The target is a surface-adhesin E family protein from Psychrobacter, possibly a single domain of it: MKKLAILAVAGLMSVTASAKNWALISQTSKADFYIDLDSIDFSGRYPQAFIKYAYNQVRMPAADGIKFNEAVVLHQFDCKSRPMRLKSLSVLYKLNGVVAYHVSSPDDWIIYYLGTASEDITKFICSY

The starting binder is a nanobody (VHH) of 112 residues: EVQLVESGGGLVQAGGSLRLSCVASGITEFSDTMAWYRQPPGNERDWVATIYGSSTDYADSVKGRFTVSRDNAKNTLYLQMNSLEPEDTATYYCWDELMMIWGQGTLVTVSS

The site combines target strands carrying Y53, Y55, H75 and Y93 with several loops. One loop holds K30, another runs from R59 to F68, and a third stretches from D107 to T116, mixing acidic and hydrophobic residues. The nanobody meets this surface with its CDR loops and part of its framework. Its residues are numbered sequentially, without an antibody numbering scheme.

Structures and binding outcomes here all come from a computational model, and none is measured. Each mutant is made from the current lead, the best design so far, and compared with it.

## Mutant 1: M99F

Problem: What does M99F, in CDR3, do to the starting design?

Solution: Predicted binding is essentially unchanged. The binder's M99 lies against target R59 and F68, while phenylalanine keeps only R59. The rigid ring finds no new partner, and the starting design remains the lead.

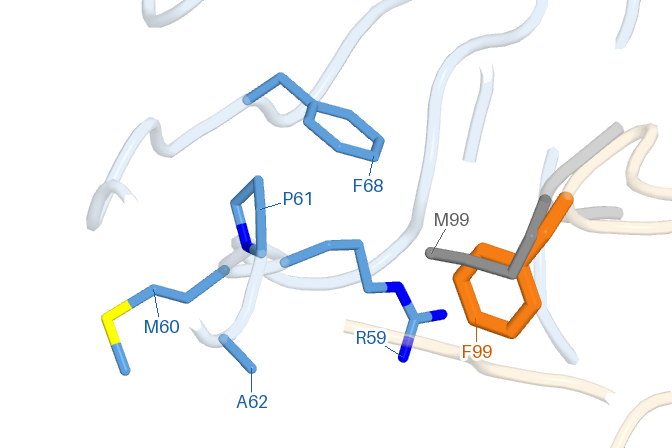
M99F near target R59, P61 and F68, with the old side chain in gray, the new one in orange and target residues in blue. These views use one predicted model apiece and draw its polar contacts as dashes; the text counts only contacts that most of the models share.

## Mutant 2: T33V

Problem: T33V replaces a hydroxyl in CDR1 with a methyl group. How does it fare?

Solution: The change is computed to be favorable and gives a new lead. Threonine rests on target Y113, whereas valine rests on target T116. The two side chains have nearly the same shape, so the gain may come from placing a fully nonpolar group against this loop.

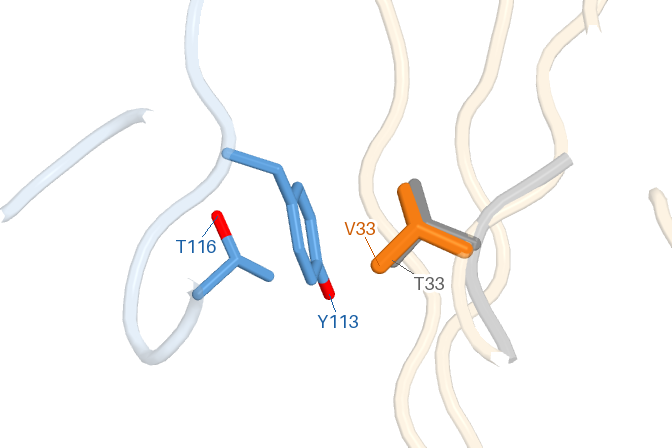
T33V with target Y113 and T116.

## Mutant 3: F30Q and M100W

Problem: What follows from F30Q in CDR1 together with M100W in CDR3?

Solution: Predicted binding is stronger, and both changes carry forward. Binder position 30 keeps its backbone hydrogen bond to target K30. At binder position 100, methionine touches target Y53, V73, V91 and Y93. Tryptophan keeps Y53, reaches H75, L86, K87, S88 and I110, and hydrogen bonds to S88, D107 and, through its backbone, Y93. The binder's E1 and V2 also gain contacts.

A broad ring with a hydrogen bond donor seems suited to this partly polar surface, though the paired changes share the credit.

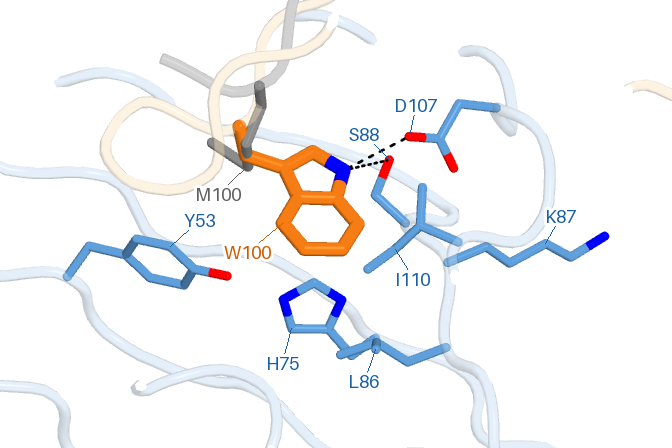
M100W among target Y53, H75, L86, K87, S88, D107 and I110.

## Mutant 4: E29D and W100Y

Problem: Both E29D in CDR1 and W100Y in CDR3 make a side chain smaller. What is the result?

Solution: Predicted binding is weaker, so the current lead stays. The binder's D29 retains the salt bridge to target K30 but no longer packs against it. Its Y100 still touches target Y53, H75, S88 and I110, yet loses L86, K87 and the hydrogen bond to D107. Tyrosine may cover too little of this patch, although the two effects cannot be separated.

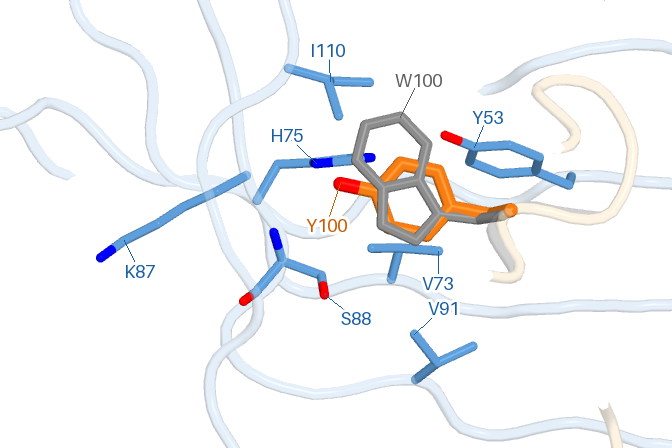
W100Y with target Y53, H75, K87, S88 and I110.

## Mutant 5: D32W

Problem: How does the design respond to D32W in CDR1?

Solution: The change is computed to be strongly unfavorable and is dropped. The binder's D32 packs against target K30 and forms a salt bridge with it. Tryptophan removes the charge and adds considerable bulk, and either could matter. The model cannot place this mutant reliably, so its contacts are unknown.

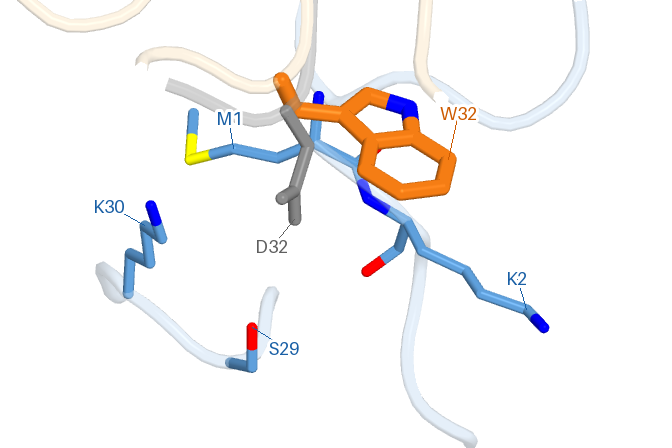
D32W near target S29 and K30.

## Mutant 6: Y52L and I101L

Problem: What happens with leucine in both CDR2 and CDR3, through Y52L and I101L?

Solution: Predicted binding weakens, and neither change is kept. The binder's Y52 lies on target G115 and T116 and hydrogen bonds to the G115 backbone. Leucine, which has no hydroxyl, touches Y113 instead. Binder position 101 meanwhile loses its contact with target P61, so either loss could be responsible.

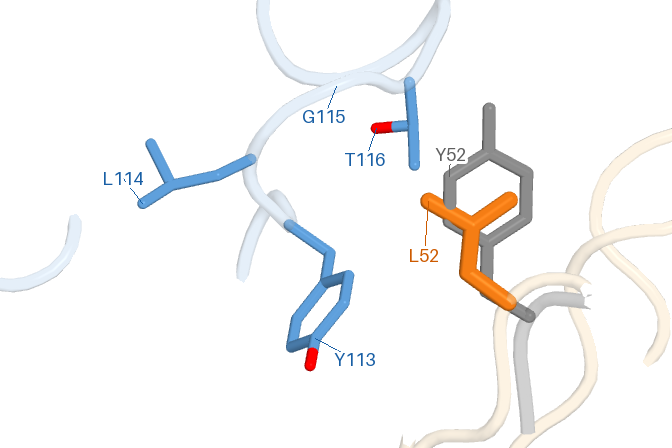
Y52L beside target Y113, L114, G115 and T116.

## Mutant 7: G26N and W95R

Problem: Where does G26N in CDR1, paired with W95R in CDR3, leave the design?

Solution: Predicted binding is much weaker, and the current lead stands. In the lead, binder G26 makes a backbone hydrogen bond with target P61, and binder W95 packs on target I110. Asparagine may restrict the loop, and arginine puts a charge against a hydrophobic partner. Both ideas are tentative, since no dependable structure emerges for the mutant.

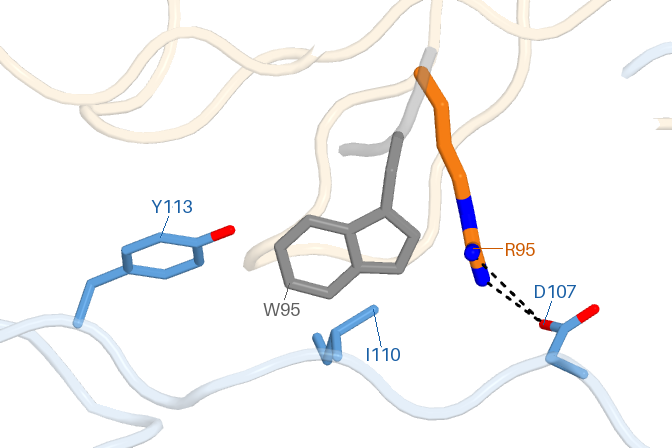
W95R near target D107, I110 and Y113.

## Mutant 8: I27Y and T28F

Problem: I27Y and T28F put neighboring aromatic rings into CDR1. What is their effect?

Solution: The pair is computed to be unfavorable and is set aside. The binder's I27 and T28 both pack on target M60 and hydrogen bond to its backbone, with T28 also touching R59 and P61. The new residues only graze M60. Together the rings may be too bulky to let the two loops lie close.

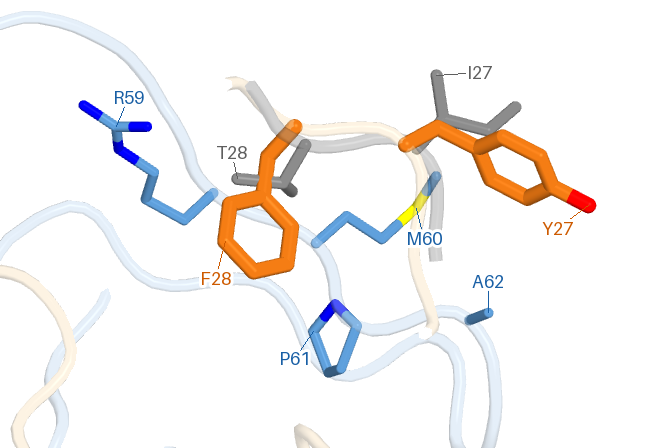
I27Y and T28F beside target R59, M60, P61 and A62.

## Mutant 9: T28S and S31P

Problem: What comes of T28S and S31P, both in CDR1?

Solution: Predicted binding holds about level, and the lead is unchanged. The binder's S28 keeps the hydrogen bond to the target M60 backbone and adds contacts with P61 and A63. Proline at binder position 31 gives up only a faint touch on target K30. The binder shifts, and its V2 trades target P61, F68 and Y101 for A62, so gains and losses appear to cancel.

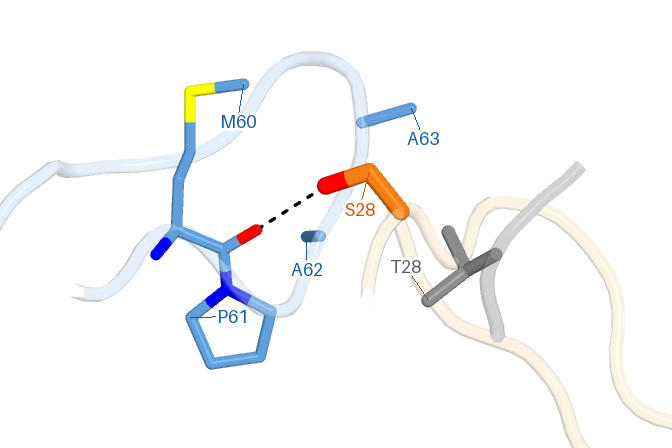
T28S with target M60, P61, A62 and A63, the old binder laid onto the new pose.

## Mutant 10: M99F

Problem: The current lead now carries T33V, F30Q and M100W. What does M99F do in this setting?

Solution: This time predicted binding is weaker, and the change is not adopted. Here the binder's M99 packs on target P61 and F68, and its backbone hydrogen bonds to Y93. Phenylalanine touches P61 and A62 but loses F68 and Y93. The whole binder moves and loses contacts at its N-terminus, which suggests that the ring does not fit the existing arrangement.

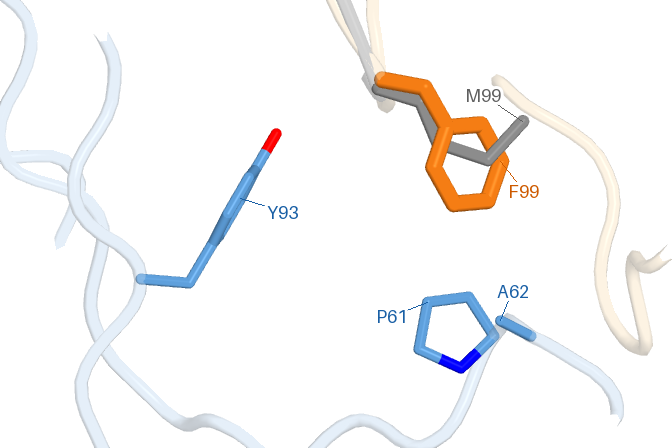
M99F with target P61, A62 and Y93, the old binder laid onto the new pose.

## Mutant 11: E29D and M99F

Problem: What if the same lead receives E29D and M99F together?

Solution: The combination is computed to be favorable and becomes the current lead. The binder's D29 still packs on target K30, but its salt bridge moves to R59. Its F99 now settles against target Y55, R59 and F68 and preserves the backbone hydrogen bond to Y93.

Only E29D separates this mutant from the previous one. Aspartate may hold R59 where the ring can pack against it, so the benefit seems to depend on the pairing, though E29D is not tested alone.

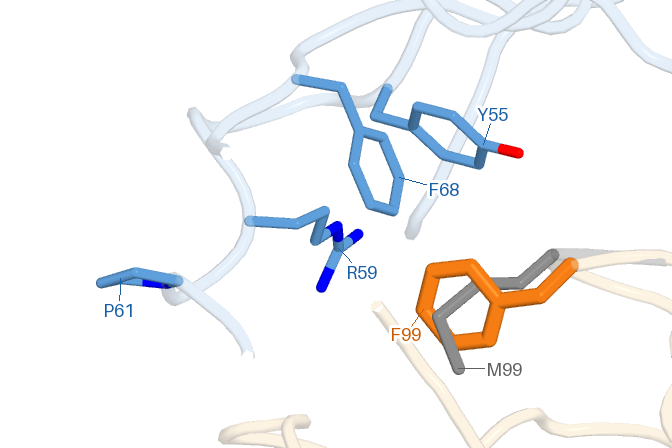
M99F with target Y55, R59, P61 and F68.

## Mutant 12: Y52T and L98D

Problem: How do Y52T in CDR2 and L98D in CDR3 affect the lead?

Solution: Predicted binding falls sharply, and both are discarded. Threonine at binder position 52 keeps target T116 but loses Y113 and G115, including the hydrogen bond. The binder's D98 gains a salt bridge to target R59 and keeps its backbone bond to Y55, but gives up leucine's packing on K30 and Y55. Binder F99 loses Y55 too. The new charge pair apparently cannot repay the packing lost across both loops.

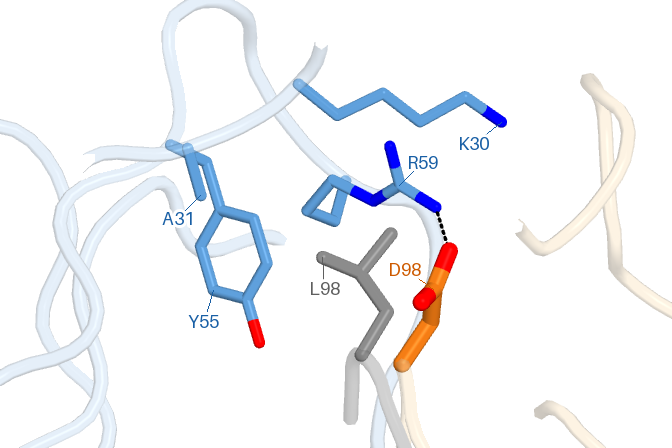
L98D with target K30, A31, Y55 and R59.

## Mutant 13: D32E and W100I

Problem: D32E lengthens an acid in CDR1, and W100I removes a ring from CDR3. What is the outcome?

Solution: The pair is computed to be highly unfavorable, leaving the lead in place. Despite keeping the charge, binder E32 loses the salt bridge and only brushes target S29 and K30. Binder I100 touches target Y53 and V91, abandoning tryptophan's contacts with H75, L86, K87, S88, D107 and I110. Either change could account for much of the drop.

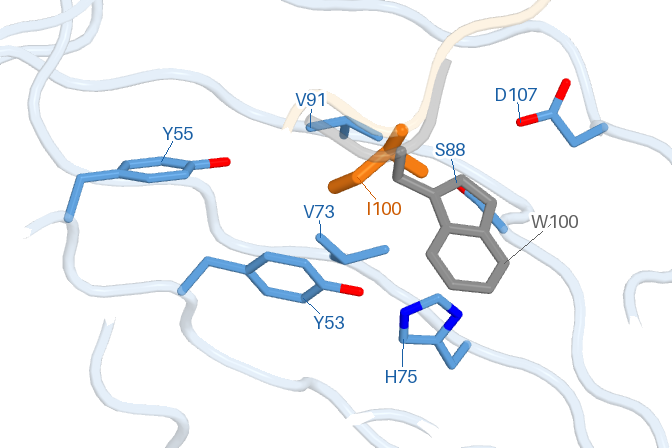
W100I with target Y53, H75, S88, V91 and D107.

## Mutant 14: T28S and T50F

Problem: What does T28S in CDR1 do alongside T50F in CDR2?

Solution: Predicted binding is about the same, so the lead is retained. The binder's T28 has no consistent partner in this lead, while serine hydrogen bonds to target R59. Binder F50 keeps threonine's contact with target Y113 and adds T116. The contacts do not explain why these additions bring no gain.

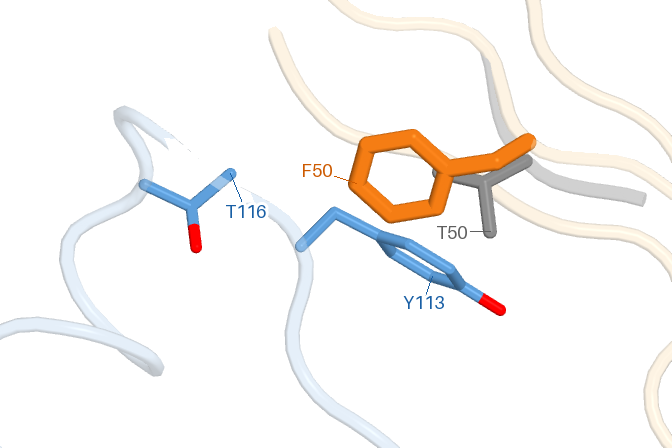
T50F with target Y113 and T116.

## Mutant 15: D57G

Problem: D57G removes a side chain from CDR2. How does the mutant compare?

Solution: Predicted binding is stronger, making this the current lead. The binder's D57 presses against target Y113, which glycine scarcely touches. Binder S55 and the backbone of T56 now hydrogen bond to that tyrosine. Removing the acid, or making the loop more flexible, probably lets these neighbors reach it.

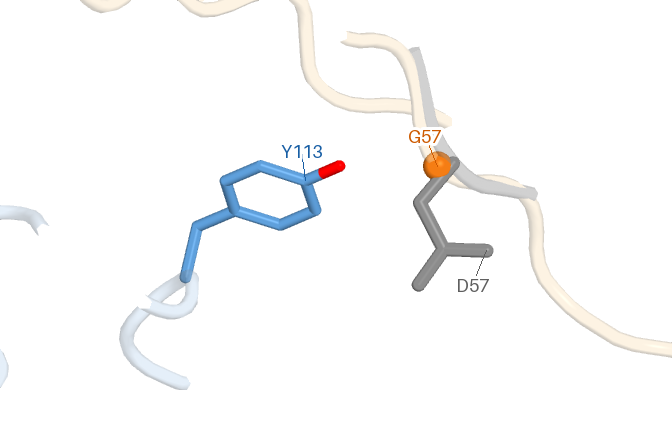
D57G beside target Y113.

## Mutant 16: Q30F

Problem: Q30F restores the original CDR1 residue. What does it do?

Solution: The reversal is computed to be unfavorable, so glutamine stays. Both residues make the same backbone hydrogen bond to target K30, and the contacts do not explain the difference. The result does suggest that F30Q contributed to mutant 3.

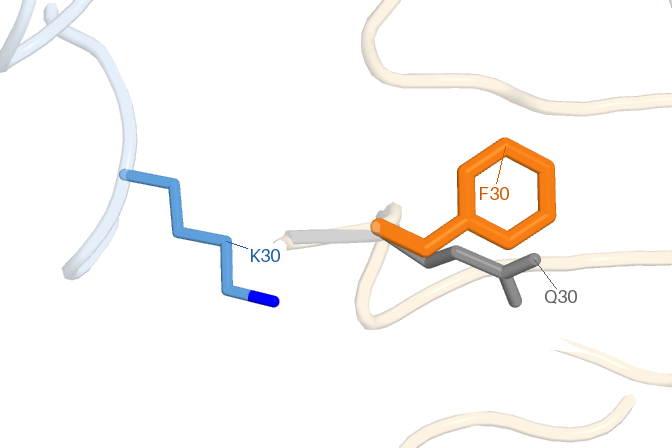
Q30F beside target K30.

## The final design

Mutant 15 is the best overall, carrying E29D, F30Q, T33V, D57G, M99F and M100W. Its interface is modelled with confidence, and its predicted binding is much stronger than that of the starting design.

Final sequence: EVQLVESGGGLVQAGGSLRLSCVASGITDQSDVMAWYRQPPGNERDWVATIYGSSTGYADSVKGRFTVSRDNAKNTLYLQMNSLEPEDTATYYCWDELFWIWGQGTLVTVSS

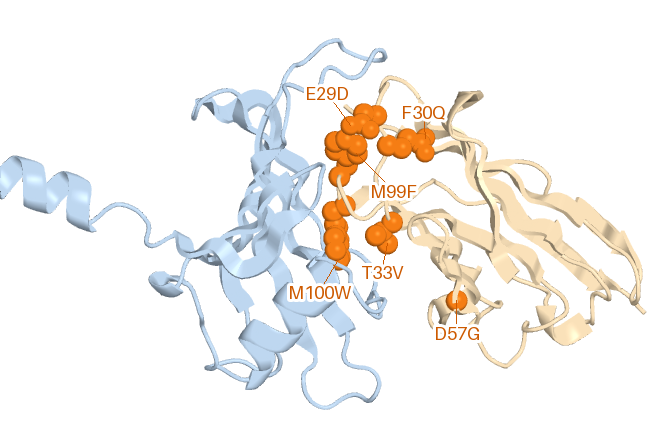
The whole final complex, with the target pale blue, the binder pale orange and side chains that differ from the start as orange spheres.

## What this target wants

The predictions favor a hydrophobic CDR3. Binder W100 spans target H75, L86 to S88 and I110 while hydrogen bonding to D107. Binder L98 and F99 share target Y55, with phenylalanine favored only alongside D29, and binder W95 covers target I110.

Around target K30 and R59, they favor short acids at binder positions 29 and 32, with glutamine over phenylalanine at 30. Along target Y113 to T116, they favor the binder's nonpolar V33, aromatic Y52 and a glycine at 57. The binder's framework supports these loops throughout, with Y37, W47 and W102 on target I110 and I111, and R45 paired with target D108.

The predictions argue against tryptophan at binder position 32. With less certainty, because the changes come in pairs, they also discourage glutamate at 32, smaller residues at 52 or 100, charges at 95 or 98, and rings at both 27 and 28.